The target is B9 domain-containing protein 2, from Rhabditida.

Target sequence: MAEVFVSGQILSARGFGDNRLSIRYQLSFGGGWRVVQGESEGQTQTDCPSVFENAHFAHPIDLHLATSSIQGWPRLLLQIWHHDNYGRQEIAGYGTLLLPTSPGKHVLTSGCWRPKGSWREEMMHKLVGGGLQLTSLSALEDPSIREKIVSVSAGVVKFELNIITKNFQRYGILC

Starting minibinder sequence: DDEREERFFISQLRFFIRAYRAFKEDDDDDEENFRLLRELLREYYRRYRRRYRGKSSDIADEVRKVLKD

Predicted starting complex, target first:
């Protein structure tokens, strides 16, 4: 059984407009994979930076995964949530992060996006907040669904991840 | 804040200790990855000690015990 240890953090986010953000994440992987230890989903605390600063989370990611196959390599599915001054939550964007396949330290960013609305919907978003939400996260997992969604760029989320592999040579995988 | 960052370091050190113990128990075939793991554990320990110098902590003792081996 090959094993992957993922250690690091969701470091920060920027470029989503308002800096009052939290990130929900969940792990997605193929059928040959399982979680040995760690949380397969979670949510950062909401950060309230000054106007000039990125949202900073320092949210730990600690995962121990096992697999019989390299197919369906793990990825993180991301939802970036904006929190207004009245306690309301609204989606700011979506993203994915394919976990690195090579051992070592990685500093990574996920370019995020949001569904694009009509001209009226975009005006409403700018004037009063709120936005389009996906009814399902399947667009983050399935490229055929993702390509059907008209979207615009949103901000980026920054990660620091350390990848350690064990027993991968038995499957002809050079890390 | 400092409390969040300290919890992050402690969490990472505990994770590396668990991984270190898993390698020690049963696998000679991953010497390069074990060396990488030791280097990462030492790096994070040095960063923790530098940041929180003078704090007494069980995690520091546990890291030293593990790396002795």
């Amino acid at each position: 059984m090959a094993e992957v240890f993922v250690s690091g953090q969701i470091l920060s986010a920027r470029g989503f407009g308002d800096n009052r953000l939290s990130i929900r994440y969940q792990l997605s992987f193929g059928g040959g994979w399982r979680v040995v230890q760690g949380e397969s989903e979670g949510q950062t605390q909401t950060d309230c930076p000054s106007v000039f600063e990125n949202a900073h989370f320092a949210h730990p990611i600690d995962l121990h995964l096992a697999t019989s196959s390299i197919q369906g390599w793990p990825r993180l599915l991301l939802q970036i949530w904006h929190h207004d001054n009245y306690g309301r939550q609204e989606i700011a964007g979506y993203g994915t992060l394919l976990l690195p396949t090579s051992p070592g330290k990685h500093v990574l960013t996920s370019g995020c996006w949001r569904p694009k609305g009509s001209w009226r919907e975009e005006m409403m978003h700018k004037l009063v907040g709120g936005g389009l939400q996906l009814t399902s996260l399947s667009a983050l997992e399935d490229p055929s669904i993702r390509e059907k969604i008209v979207s615009v760029s949103a901000g980026v989320v920054k990660f620091e991840l350390n990848i350690i592999t064990k027993n991968f040579q038995r499957y002809g995988i050079l890390c | 804040d400092d409390e969040r960052e300290e919890r992050f370091f402690i969490s990472q050190l505990r994770f590396f200790i668990r991984a270190y113990r898993a390698f020690k128990e049963d696998d000679d075939d991953d010497e390069e990855n074990f060396r990488l793991l030791r280097e990462l554990l030492r790096e994070y320990y040095r960063r923790y000690r530098r940041r929180y110098r003078g704090k007494s902590s069980d995690i520091a003792d546990e890291v030293r015990k593990v790396l002795k081996d």

All structures and binding outcomes here are computed predictions, not measurements.

After R4→H, in the binder's first helix, the predicted affinity for the target is about the same. The arginine hydrogen-bonds to target Q45 and to the backbone of target H56, whereas the shorter histidine only grazes Q45. Binder N33 meanwhile gains a contact with target P103. The arginine's bonds appear dispensable in this setting. The starting design remains the template, the best design so far, on which the next variant is built.

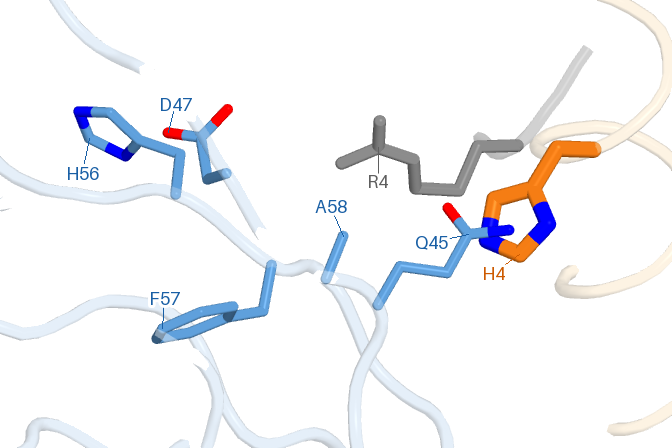
R4→H near target Q45, D47 and H56, with the old side chain in gray, the new one in orange and target residues in blue. Only one of the repeated predictions is pictured each time, with dashes for its possible hydrogen bonds; the description keeps to bonds found in a majority of the models.

Against the template, the D30→A variant loses heavily on predicted affinity. D30, in the loop between the binder's helices, rests against target K166 and hydrogen-bonds to the backbone of target N167. Alanine has no polar side chain to make that bond, and the variant cannot be placed reliably on the target. The aspartate may help anchor or shape the loop, and it stays.

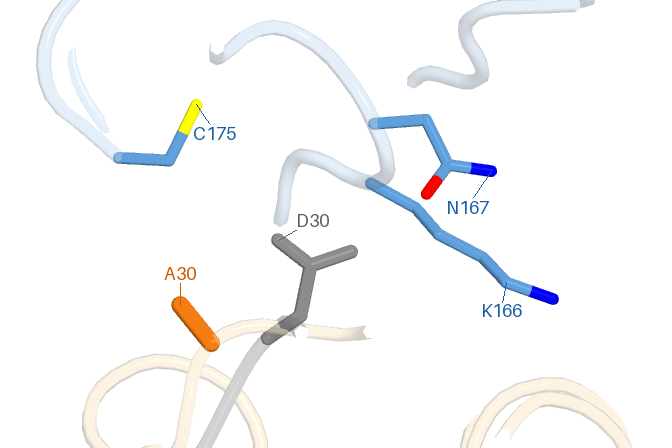
D30→A beside target K166 and N167.

Variant L36→M is predicted to be affinity-lowering. The leucine, in the second helix, lies against the target loop at P103 and G104, while with methionine the modelled binding arrangement becomes uncertain. Both residues are hydrophobic, so the loss suggests that this spot prefers the compact, branched shape of leucine. The template keeps L36.

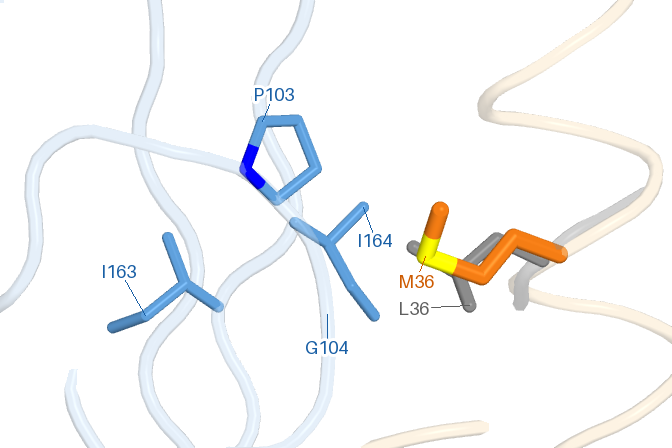
L36→M with target P103, G104 and I164.

Introducing F15→M into the binder greatly increases its predicted affinity. The phenylalanine, midway along the first helix, covers target F5, V6, S7, D62 and L63. Methionine gives up F5 and V6, keeps the others and reaches H64. Elsewhere, binder F16 meets target N162 and binder A22 meets target K166, although binder Q12 loses its hydrogen bond to target S7. A flexible chain may let the helix settle on the target's strands better than a rigid ring does. This variant becomes the template.

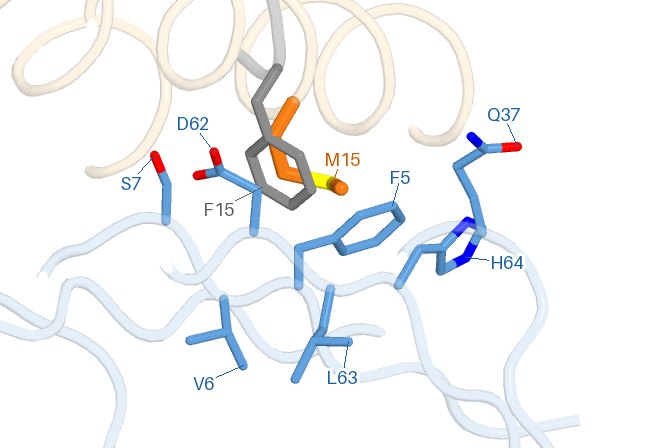
F15→M among target F5, S7, D62, L63 and H64.

For this binder, N33→M is predicted to be roughly binding-neutral. The asparagine, early in the second helix, hydrogen-bonds to both the side chain and the backbone of target T165. Methionine trades those bonds for nonpolar contact with target P103 and I164. Binder Y44 and R47 also engage target E160 and binder Q12 gains a backbone hydrogen bond with target D62, while binder L40 leaves target I164. Gains and losses seem to cancel, and the mutation is not carried forward.

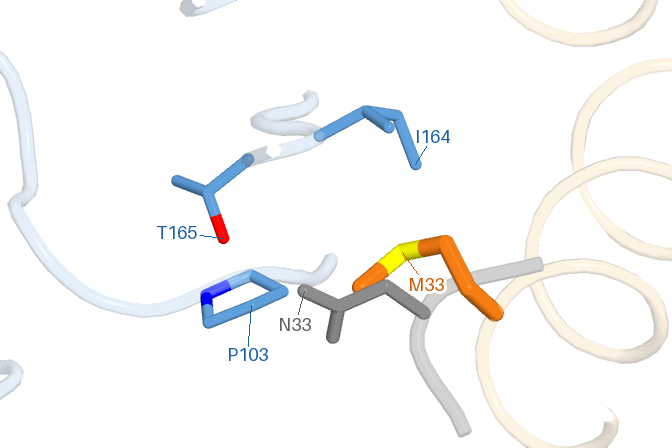
N33→M beside target P103, I164 and T165.

After Q12→T, the predicted affinity is higher. In the template, this first-helix glutamine hydrogen-bonds to the backbone of target G8. Threonine bonds to target S7 instead, and its short side chain may suit the close approach to that strand. Binder R4 exchanges target Q45 for a salt bridge with D47 and a bond to the H56 backbone, and binder Y44 bonds to target E160. Binder F8 and F16 lose touch with target P60 and S7, respectively. The gain may therefore reflect a wider adjustment of the interface. T12 joins M15 in the template.

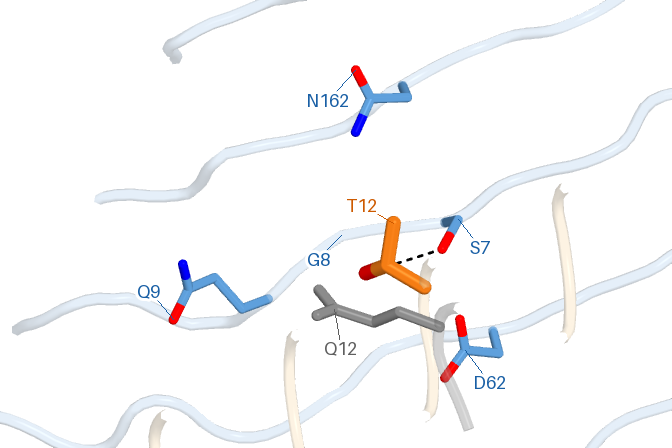
Q12→T near target S7, G8 and D62.

Compared with the template, the Y44→T variant loses on predicted affinity. The tyrosine reaches out from the second helix, lying against target N162 and hydrogen-bonding to it and to E160. Threonine also carries a hydroxyl but is probably too short to span the gap, and it makes no lasting contact. Farther away, binder R4 loses target D47 and H56, and binder M15 loses target H64. Y44 is retained.

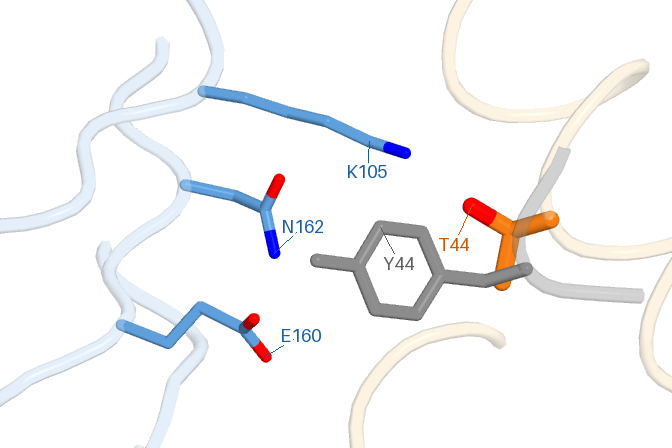
Y44→T with target E160 and N162.

Variant E43→R is predicted to be strongly affinity-lowering. The second-helix glutamate forms a salt bridge with target K105, whereas arginine finds no stable partner. Binder R47 also loses its salt bridge to target E160, and binder L36 slips off target G104. A likely cause is repulsion, since the mutation adds positive charge near both the target's lysine and the binder's own R47. It is discarded.

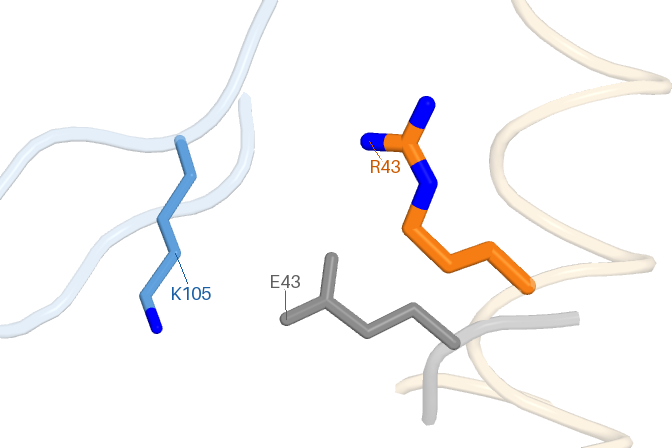
E43→R facing target K105.

Introducing F23→I sharply decreases the binder's predicted affinity. The phenylalanine, late in the first helix, sits against target I164 and K166. Isoleucine keeps K166 but touches F5 in place of I164. Although binder F16 picks up I164, binder M15 and R18 both lose target H64, and binder N33 loses a hydrogen bond to target T165. The broad ring seems to seat the binder in a way that this smaller, branched side chain cannot, so F23 stays.

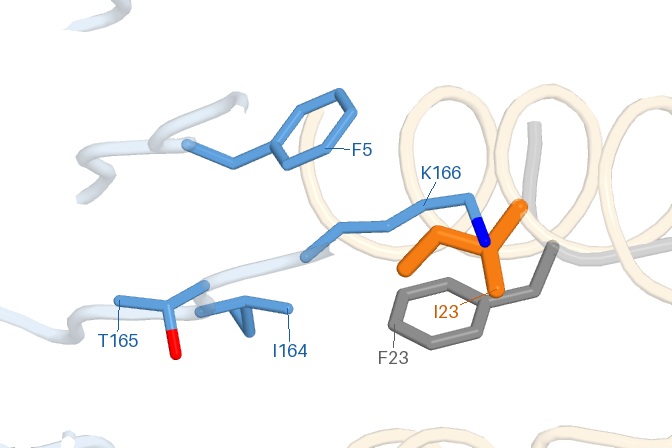
F23→I among target F5, I164 and K166.

For this binder, E43→M is essentially binding-neutral in the prediction. The salt bridge with target K105 gives way to a glancing contact, and binder F16 regains target S7. Set beside E43→R, this result is instructive: both variants lose the salt bridge, but only the positively charged one suffers. Avoiding like charge appears to matter more here than forming an ion pair. With no clear gain, the template keeps E43.

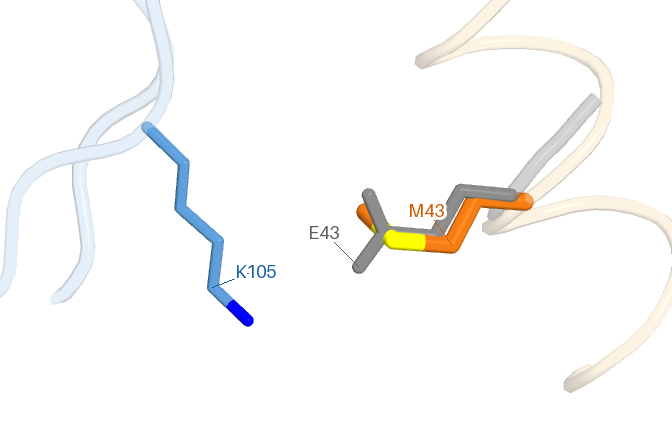
E43→M facing target K105.

After L36→W, the predicted affinity is far lower. In the current template, the leucine nestles against target P103, G104 and I164. With tryptophan, no dependable bound arrangement emerges, so there are no new contacts to interpret. The large ring may simply not fit, which agrees with the shape preference suggested by methionine. The variant is dropped.

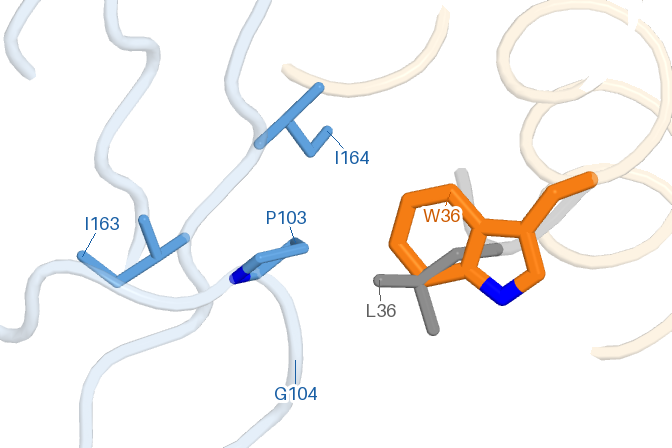
L36→W with target P103, G104 and I164.

Against the template, the S11→D variant loses by a wide margin on predicted affinity. The serine, in the first helix, touches target P60 and hydrogen-bonds to target D62. Aspartate instead sets a negative charge next to D62, plausibly turning attraction into repulsion. The disturbance spreads, as binder R4 loses target D47 and H56 and binder L36 loses target G104. S11 is kept.

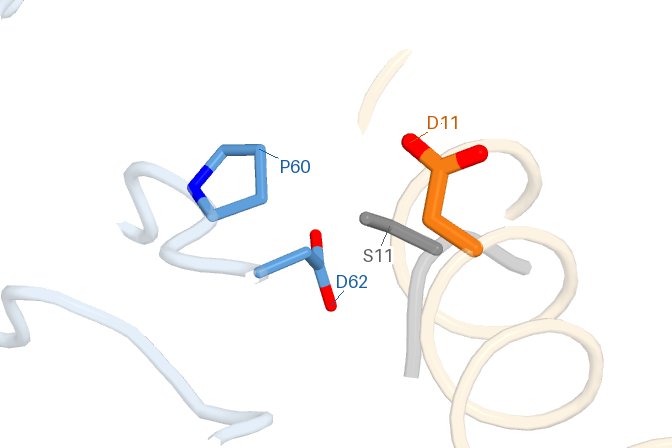
S11→D beside target P60 and D62.

Variant L36→E is predicted to be severely affinity-lowering. It puts a carboxylate where leucine meets the nonpolar patch of target P103, G104 and I164, and the binder's placement again becomes uncertain. Shielding a charge from water without a partner is costly, which may add to a poor fit. Taken together, the substitutions at this position suggest a need for both hydrophobicity and leucine's shape, and the template is unchanged.

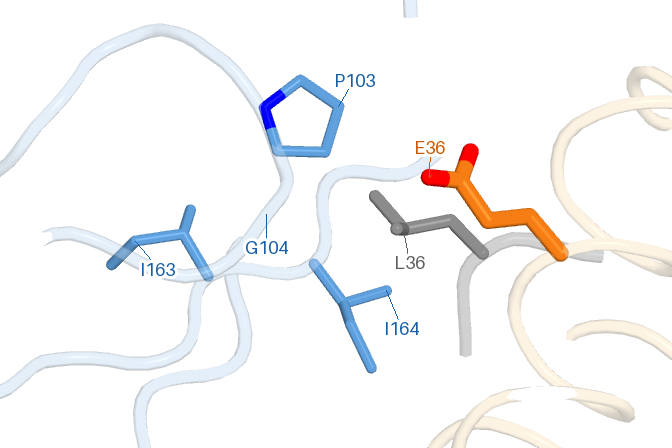
L36→E with target P103, G104 and I164.

Introducing E5→Q leaves the predicted affinity about unchanged. Near the start of the first helix, the glutamate only brushes target A58, and glutamine makes similarly faint contact with target Q9 and A58. Removing the charge probably matters little because the residue lies at the edge of the interface. The mutation is not adopted.

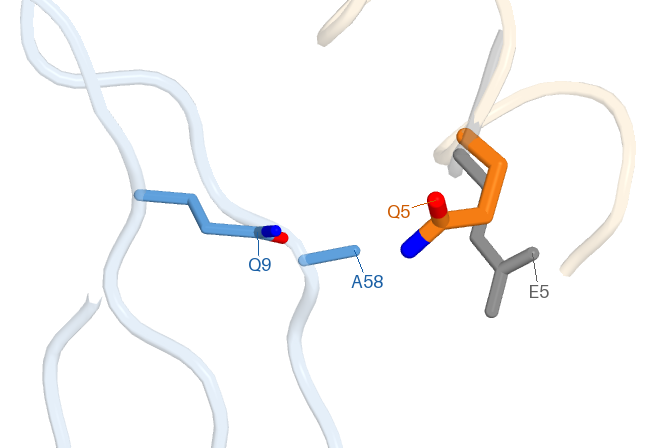
E5→Q near target Q9 and A58.

For this binder, L37→F is predicted to hinder binding greatly. The second-helix leucine leans on target I164, as does its neighbor L36. With phenylalanine, the bound position is no longer well defined. The residue is still hydrophobic, so a plausible explanation is that the bulkier ring crowds either the target or the binder's own core. L37 remains.

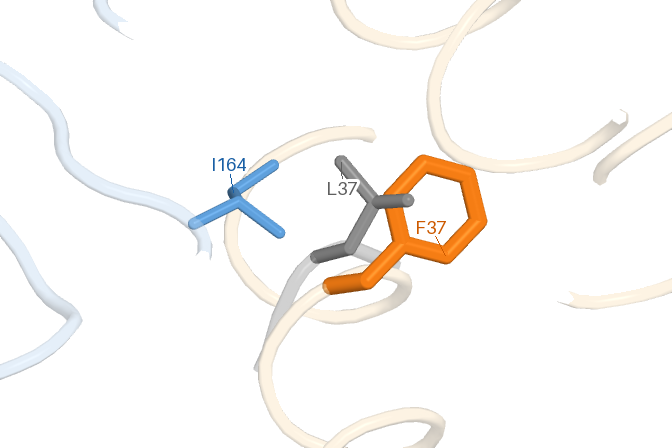
L37→F beside target I164.

After A19→R, the predicted affinity is much lower. The alanine's methyl group, on the first helix, sits directly against target F5, while the arginine variant yields no trustworthy model of the complex. Alanine at an interface can look like room for improvement, but here it probably marks a tight, nonpolar space that cannot take a long, charged side chain. The template keeps A19.

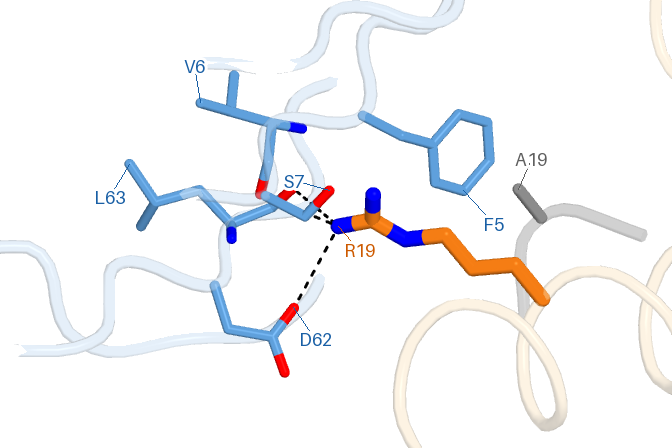
A19→R near target F5, V6 and S7.

Against the template, the N33→Q variant wins on predicted affinity. Glutamine preserves asparagine's hydrogen bonds to the side chain and backbone of target T165 and, being a methylene group longer, also reaches target P103. Binder F16 gains target S7, and binder L40 gains target N162. Methionine at this position, tried on an earlier template, reached P103 but gave up the bonds and only tied. Glutamine seems to benefit from doing both, and it enters the template.

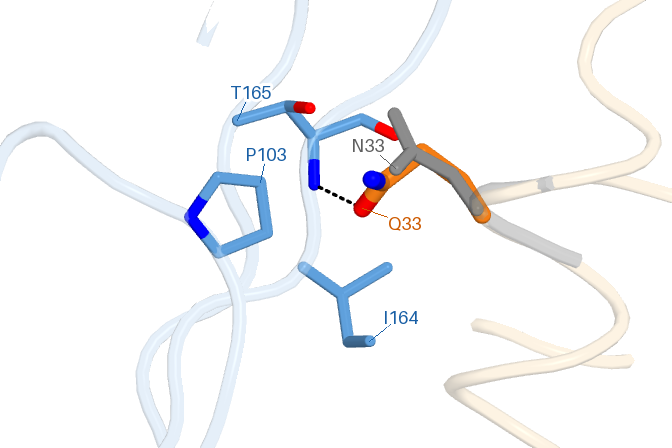
N33→Q beside target P103, I164 and T165.

Variant D29→E is predicted to be roughly affinity-preserving. Neither the aspartate nor the longer glutamate holds a persistent contact with the target from this position in the binder's loop. A conservative change away from the contact surface is expected to do little, and the template keeps D29.

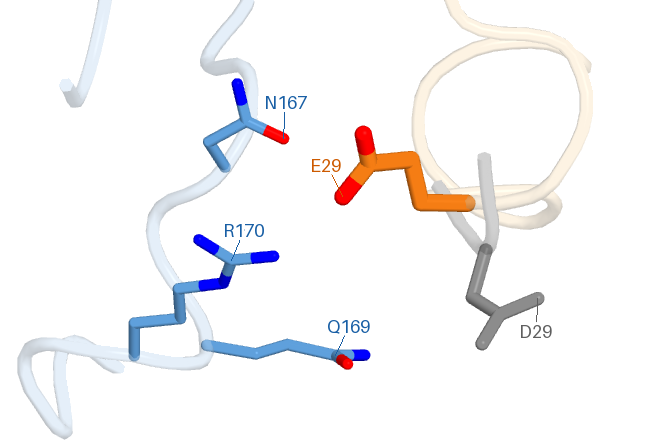
D29→E with target N167, Q169 and R170.

The best design overall carries Q12→T + F15→M + N33→Q. It is predicted to bind far better than the starting design, and its interface is modelled with confidence.

Final sequence: DDEREERFFISTLRMFIRAYRAFKEDDDDDEEQFRLLRELLREYYRRYRRRYRGKSSDIADEVRKVLKD

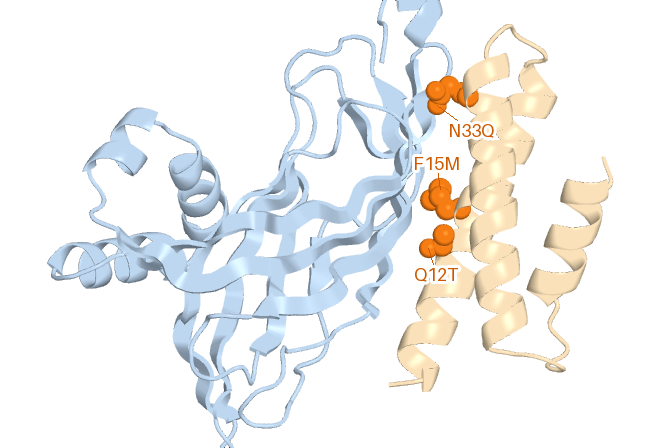
The final complex, with the target in pale blue, the binder in pale orange and the side chains that differ from the start as orange spheres.

For this target, the predictions favor closely fitted hydrophobic side chains on both helices. On the first, they favor flexible methionine at binder position 15 against target S7 and D62 to H64, small alanine at 19 against target F5, and an aromatic ring at 23 against target I164 and K166. On the second, they favor leucines at 36 and 37, which between them cover target P103, G104 and I164.

Around this core, the predictions favor polar groups of the right reach: short hydroxyl side chains at binder positions 11 and 12 for target D62 and S7, glutamine at 33 for target T165 and P103, and tyrosine at 44 for target E160 and N162. Aspartate is preferred to alanine at loop position 30, while binder positions 4, 5 and 29 tolerate the changes tried. The features to avoid are negative charge facing target D62, added positive charge at 43 facing target K105, charge or extra bulk at 19 and 36, a larger ring in place of leucine at 37, and shorter side chains at 23 and 44.